An isoleucine on a helix marks this site on an MPN domain-containing protein from Sphingomonas. Arginines follow it along the helix, and beside them lies a strand with both greasy and acidic side chains.

The target's sequence: MTAALKERVSDRQSIHDWKTLADYLRCVIGHSTAEHFRVLYMDSGNKLIADETLAIGTYDSVEVFPREVLSKALLCGAAAIVLAHNHPSGNAEPSIADVRMTRRIMALAKELNIDVHDHIIVTRQGQSSLRTLGLMRP

The starting binder, a 116-residue nanobody: QLQLVESGGGLVQAGGSLRLSCTASGSVYDMGWFRQGPGKEREFVAYIARIDGETYYADSVKGRFTISRDNAKNTLYLQMNSLKSEDTAVYYCAANLSPRSIDDVWGKGTRVTVSS

Predicted complex (target, then binder):
């Protein structure tokens, strides 16, 4: 299941592919009792070139360093990224910190010509997309 | 045990105004408002940063709502103008305990009802 989902994620696809992406992320981090921050790095053709967990925190917090996210994007030649993390609490709603961190990464990525496609929050039973919620405006 | 206590909710006619307040019992960093309308999921409304006062608003409230804070009083405000029936919700105050925390602490909420 996870390998098949990863293969489907590596193809850039329509809005239902975002559900496949969310299903993949739920499988890999959605059941964790600690917060994991994960980044999918994509080339200019939106093919997945790296999929990395950059931070593992506690039940209700994880530290994310935007310079680390973007330095890895530069090292692997990414043209775009998708941000993801889980909420062990089961609440898929973005926190204040989620919104602020996303906007900080977007601002830095823009200066590097790296697109931030979305920030997806997953839980055991659900997910949310900051882009769909309108929370990724400049 | 940080506690957030909201006040200022009530019944108001469409086009009217209300001001919500939220007082924190201890030190907080960024603060914000969320709301949950009848039969809907809770949604983000606005935040205000502690250090530089940066604000950010959901599109549905931008231009009508103003968030502000008084750090000396540990109090957050939401001035809501030009209220619509769609603004009917329980409004929750939220805060984080550190700049890097990704979970919020929540208040119990205050109800706002906008009648036509």
């Amino acid at each position: 299941m996870t390998a098949a989902l990863k293969e489907r994620v590596s193809d850039r696809q329509s809005i239902h592919d975002w559900k496949t992406l969310a299903d993949y992320l739920r499988c890999v981090i959605g059941h964790s009792t600690a917060e994991h921050f994960r980044v999918l790095y994509m080339d200019s053709g939106n093919k997945l070139i790296a999929d990395e967990t950059l931070a593992i925190g506690t039940y209700d917090s994880v530290e994310v360093f935007p310079r680390e996210v973007l330095s890895k994007a530069l090292l692997c030649g990414a043209a775009a990224i998708v941000l993801a993390h889980n909420h062990p609490s089961g609440n898929a709603e973005p926190s204040i910190a989620d919104v602020r961190m996303t906007r900080r990464i977007m601002a830095l990525a823009k200066e590097l010509n790296i697109d931030v496609h979305d920030h997806i929050i997953v839980t055991r039973q659900g997910q949310s997309s900051l882009r769909t919620l309108g929370l990724m405006r400049p | 045990q940080l506690q957030l206590v909201e006040s200022g909710g009530g019944l108001v006619q469409a086009g009217g105004s209300l001001r919500l307040s939220c007082t924190a019992s201890g030190s907080v960093y960024d603060m914000g408002w969320f709301r949950q309308g009848p039969g809907k999921e809770r949604e983000f409304v606005a935040y205000i940063a502690r250090i530089d006062g940066e604000t950010y608003y959901a599109d549905s409230v931008k231009g009508r709502f103003t968030i502000s804070r008084d750090n000396a009083k540990n109090t957050l405000y939401l001035q809501m103008n030009s209220l619509k029936s769609e603004d009917t919700a329980v409004y929750y105050c939220a805060a984080n305990l550190s700049p890097r925390s990704i979970d919020d602490v929540w208040g119990k909420g205050t109800r706002v009802t906008v009648s036509s």

Residues are numbered sequentially along each chain, not by an antibody scheme. All structures and binding outcomes here were computed, and none was checked by experiment. Each trial mutated the best design so far, the incumbent, and was judged against it.

Trial 1 was D52Y/D103N. The binder's Asp52 only grazed target Arg100, while its Asp103 rested against another negative charge, target Asp60. Binding dropped sharply, per the model. The variant had no reliable placement on the target, so there were no new contacts to show which mutation was responsible.

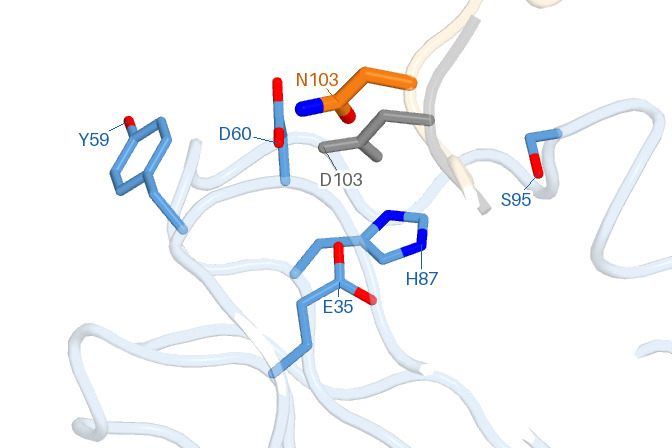
D103N among target Glu35, Asp60, His87 and Ser95, with the old side chain in gray, the new one in orange and target residues in blue. In every panel, a dashed line is a polar contact in that particular model; a bond that most other predictions lack is treated as absent in the text.

Trial 2 was I102L/D103S. The binder's Ile102 touched target Glu35, Val62, His85 and Ala97 and made a backbone hydrogen bond to Ser95, while its Asp103 sat against target Asp60. With this pair introduced, predicted binding improved greatly, and the variant became the incumbent. Leu102 nestled among target Phe37, Val62, Val64, His85 and Met101 and paired its backbone with that of Val62. Ser103 leaned on target Ser61. A better-filled hydrophobic pocket and relief from charge repulsion were both plausible reasons, though their shares could not be separated.

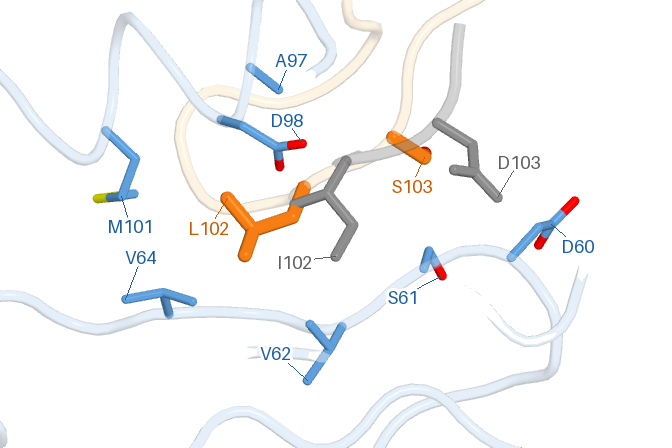
I102L/D103S with target Asp60, Ser61, Val62, Val64 and Met101.

Trial 3 was Y47N, at a binder tyrosine that lay across target Ile96, Val99, Arg100 and Arg103. In the model, this variant seemed to bind less strongly than the incumbent. Asn47 still touched Ile96 and hydrogen-bonded to target Arg100, but no longer reached Val99 or Arg103. The binder's Asp30 and Asp52 also lost their salt bridges to target Arg100. A small amide probably could not cover the helix as the broad ring had.

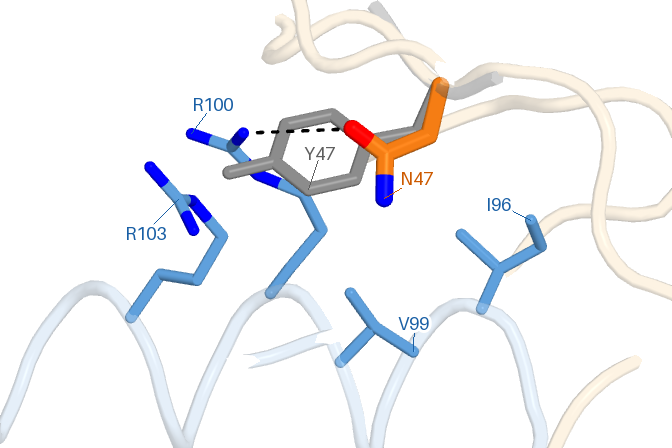
Y47N beside target Ile96, Val99, Arg100 and Arg103.

Trial 4 was L102E, at the binder leucine in the pocket around target Val62 and Met101. When this mutation was made, computed binding went down. Glu102 found hydrogen bonds to target His85 and His87, but left the hydrophobic contacts behind and sat near target Glu35 and Asp98. The new bonds apparently did not repay the lost packing and the crowding of negative charges.

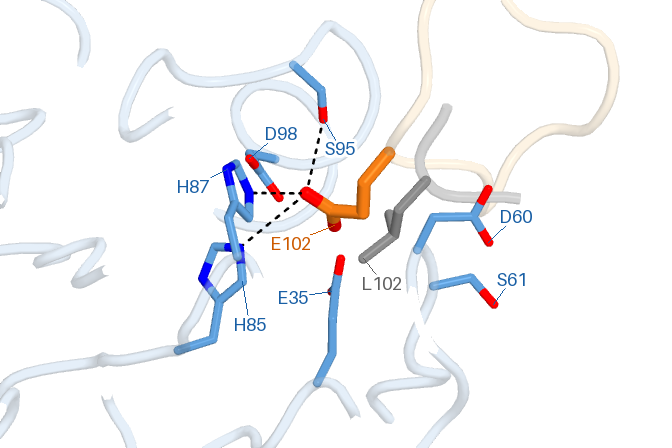
L102E with target Glu35, Asp60, His85, His87 and Asp98, the old binder laid onto the new pose.

Trial 5 was Y56R/R100G. The binder's Tyr56 lay against target Arg103 and Leu135 and hydrogen-bonded to the backbone of Gly134 and Arg137. Its Arg100 touched target Phe65 and paired backbones with Val64. The mutations severely compromised predicted affinity. Arg56 lost the loop contacts and put a positive charge beside target Arg103, while Gly100 kept the backbone bond but let go of Phe65. Repulsion, lost packing and a floppier binder loop could each have contributed.

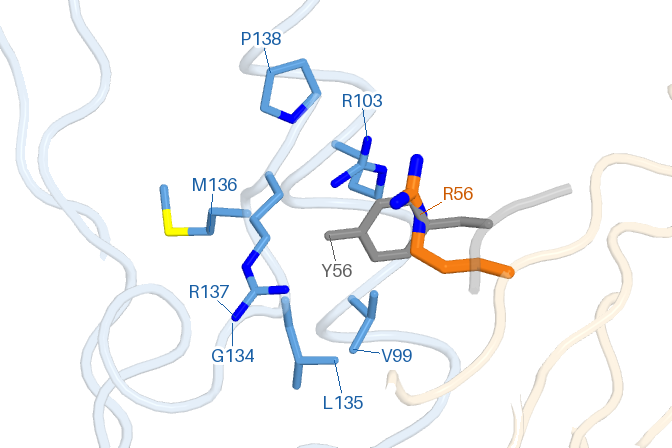
Y56R with target Val99, Arg103, Gly134, Leu135 and Arg137.

Trial 6 was P99S/S103D. The binder's Pro99 made a backbone hydrogen bond to target Arg104, and its Ser103 touched target Ser61. Modelled binding fell steeply. Ser99 merely brushed target Met101 and Arg104, and Asp103 was back beside target Asp60. That fitted the idea that an acid is unwelcome there, although losing the proline's rigidity may also have mattered.

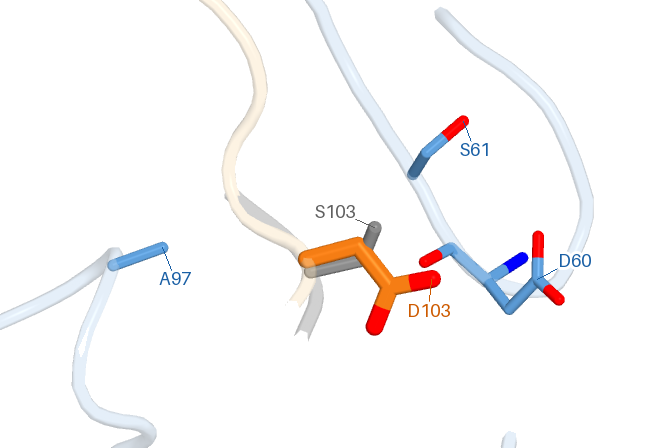
S103D beside target Asp60, Ser61 and Ala97.

Trial 7 was Y47W/N96E. The binder's Tyr47 spanned the target helix from Ile96 to Arg103, and its Asn96 rested on target Ala97. Once both were introduced, expected binding weakened greatly, and no dependable complex emerged. Tryptophan may have been too bulky, or the glutamate costly to bury, but neither was tested alone.

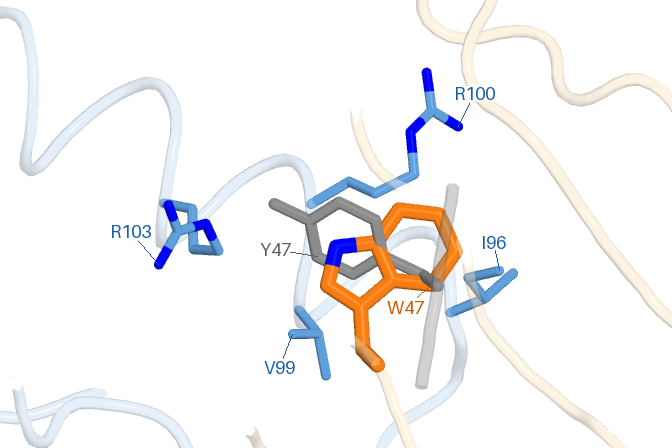
Y47W with target Ile96, Val99, Arg100 and Arg103.

Trial 8 was R100P, at the binder arginine that touched target Phe65 and bonded to the backbone of Val64. The variant was predicted to bind about as strongly as the incumbent, which stayed in place. Pro100 kept both contacts and also touched target Glu63. This suggested that the position worked through its backbone and some packing, with no need for a positive charge.

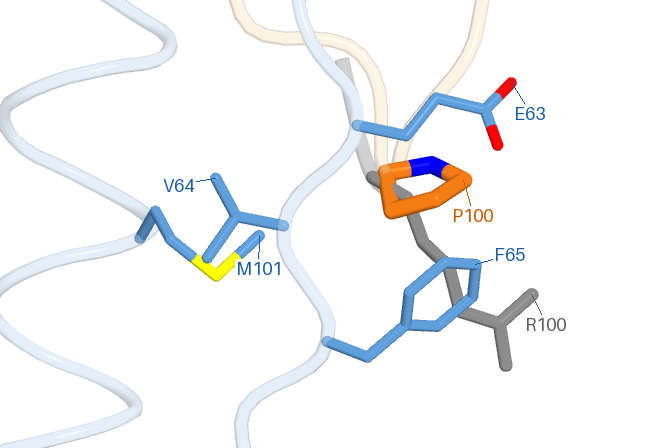
R100P beside target Glu63, Val64, Phe65 and Met101.

Trial 9 was E54S/R100D. The binder's Glu54 formed a salt bridge with target Arg100, while the binder's own Arg100 lay along target Val64 and Phe65. With these mutations, computed binding stayed roughly put, and the incumbent remained. Asp100 kept the old contacts and added a salt bridge to target Arg104, whereas Ser54 lost its bridge and scarcely reached target Arg103. A gain and a loss may have cancelled.

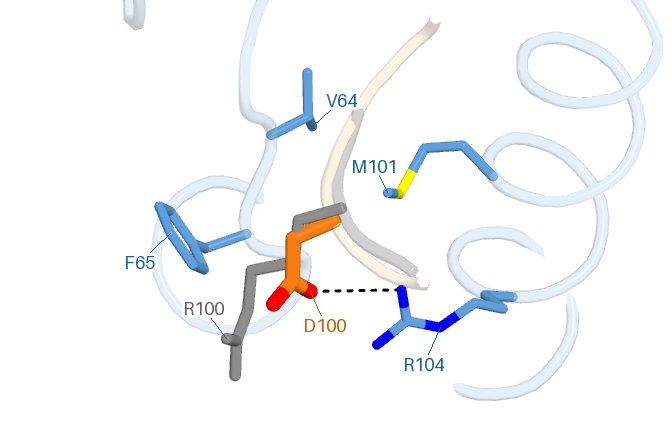
R100D with target Val64, Phe65, Met101 and Arg104.

Trial 10 was R100D/D104E. Along with the arginine by target Phe65, it changed binder Asp104, which sat on target Ser95 and Ile96 and hydrogen-bonded to the backbone of Ile96 and Ala97. The pair cut predicted affinity drastically and left no trustworthy pose. Since R100D had been tolerated in trial 9, suspicion fell on D104E. Aspartate suits the exposed backbone NH groups at the start of a helix, and an extra methylene could have spoiled that geometry.

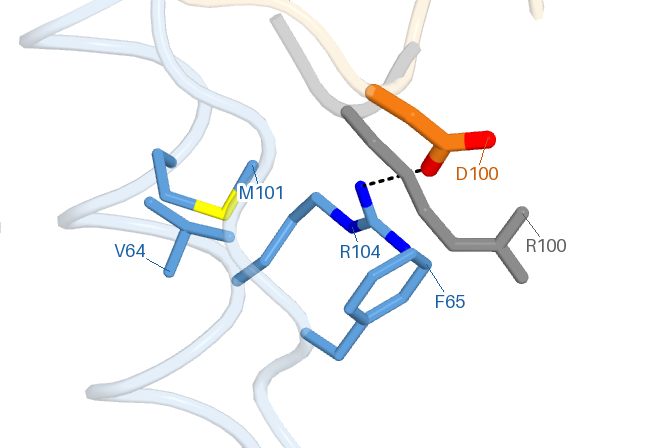
R100D near target Val64, Phe65, Met101 and Arg104.

Trial 11 was Y56E/R100K. The binder's Tyr56 linked target Arg103 to the loop around Leu135, and its Arg100 met target Val64 and Phe65. Binding plunged, according to the model, which could not place the variant with confidence. Lysine was a mild change at a position that had accepted proline, so replacing the tyrosine, as in trial 5, was the likelier cause.

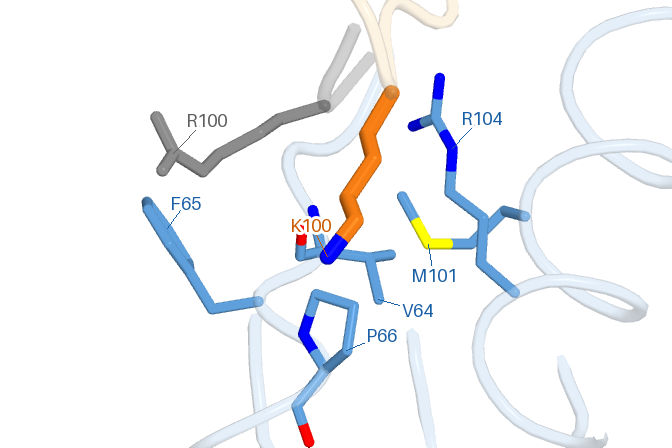
R100K with target Val64, Phe65, Pro66 and Arg104, the variant laid onto the earlier design's pose.

Trial 12 was Y47I/A94L. The binder's Tyr47 covered the target helix, and its Ala94 just reached target Ile96. With both introduced, predicted binding became much weaker, and no convincing pose remained. Losing the ring had already been costly in trial 3, though the larger leucine might also have crowded Ile96.

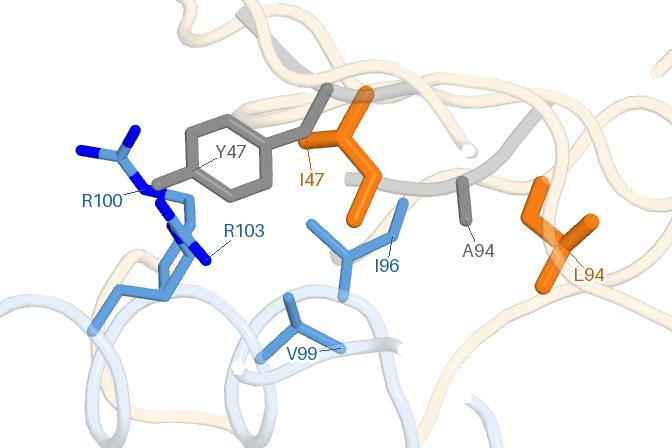
Y47I/A94L beside target Ile96, Val99, Arg100 and Arg103.

Trial 13 was R100D alone, at the binder arginine next to target Val64 and Phe65. In the model, it appeared to bind more strongly than the incumbent, and it took over. Asp100 preserved both contacts and again bridged to target Arg104, the likely source of the gain, although contacts elsewhere shifted too. By comparison, E54S had apparently offset this benefit in trial 9, and the case against D104E grew firmer.

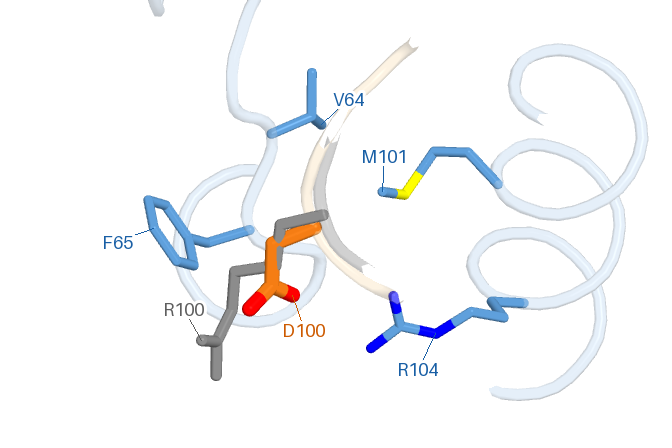
R100D among target Val64, Phe65, Met101 and Arg104.

Trial 14 was E54A/L97K. In the new incumbent, binder Glu54 formed a salt bridge with target Arg103, and binder Leu97 had no lasting contact with the target. The mutations boosted predicted affinity and were carried forward. Ala54 hardly touched Arg103, and Lys97 found no steady partner. Target Arg100 gained a backbone hydrogen bond with binder Pro99 but lost its salt bridge to binder Asp30. These contacts did not explain the gain, and neither mutation could be credited alone.

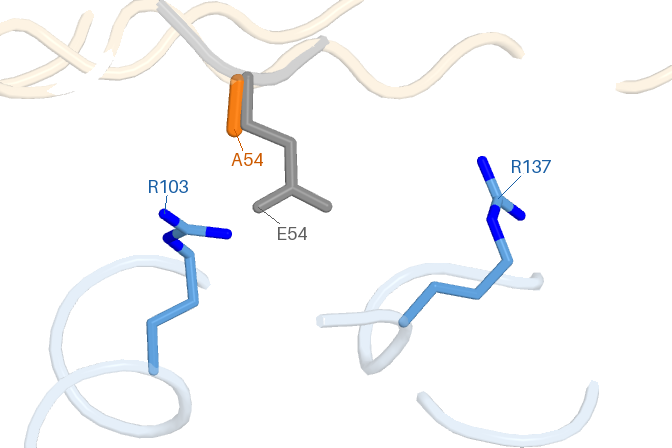
E54A with target Arg103 and Arg137.

Trial 15 was D30G, at a binder aspartate that still rested against target Arg100. With this change, computed binding went far down, and the complex could no longer be modelled reliably. That modest contact seemed too little to account for the fall, so glycine may also have loosened the binder loop that carried it.

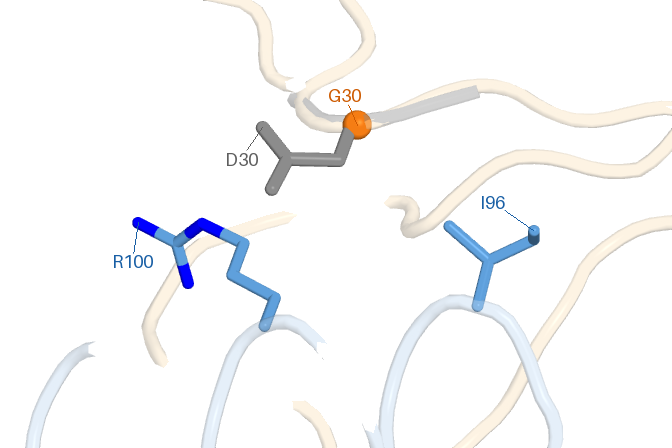
D30G with target Ile96 and Arg100, the variant laid onto the earlier design's pose.

The best design overall came from trial 14 and carried E54A/L97K/R100D/I102L/D103S. It was predicted to bind far better than the start, with a confidently modelled interface.

Its sequence: QLQLVESGGGLVQAGGSLRLSCTASGSVYDMGWFRQGPGKEREFVAYIARIDGATYYADSVKGRFTISRDNAKNTLYLQMNSLKSEDTAVYYCAANKSPDSLSDVWGKGTRVTVSS

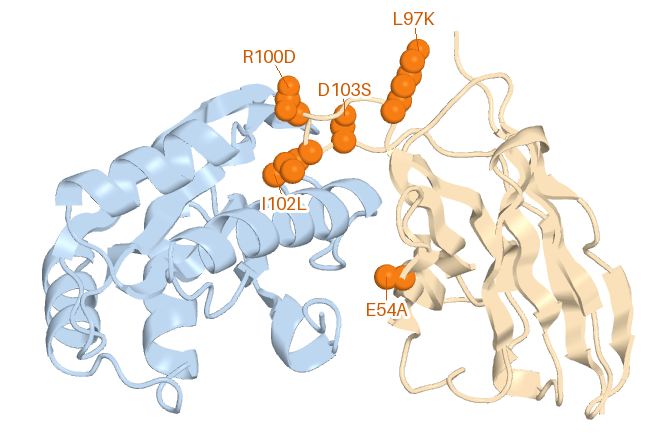
The whole final complex, with the target in pale blue, the binder in pale orange and the side chains that differ from the start as orange spheres.

For this target, the predictions favored hydrophobic anchors with carefully placed acids around them. Binder position 102 suited a leucine, filling the pocket of target Phe37, Val62, Val64 and Met101, with a small neutral serine next to it at 103. Tyrosines at binder positions 47 and 56 covered the target's helix and nearby loop, with the more direct evidence for Tyr47. Aspartate was favored at binder position 100 facing target Arg104, at 104 against the backbone of target Ile96 and Ala97, and at 30 beside target Arg100.

The predictions argued against an acid at binder position 102 and, less directly, at 103, where the target is itself acidic. They also discouraged giving up either tyrosine, lengthening the binder's Asp104 or reducing its Asp30 to glycine.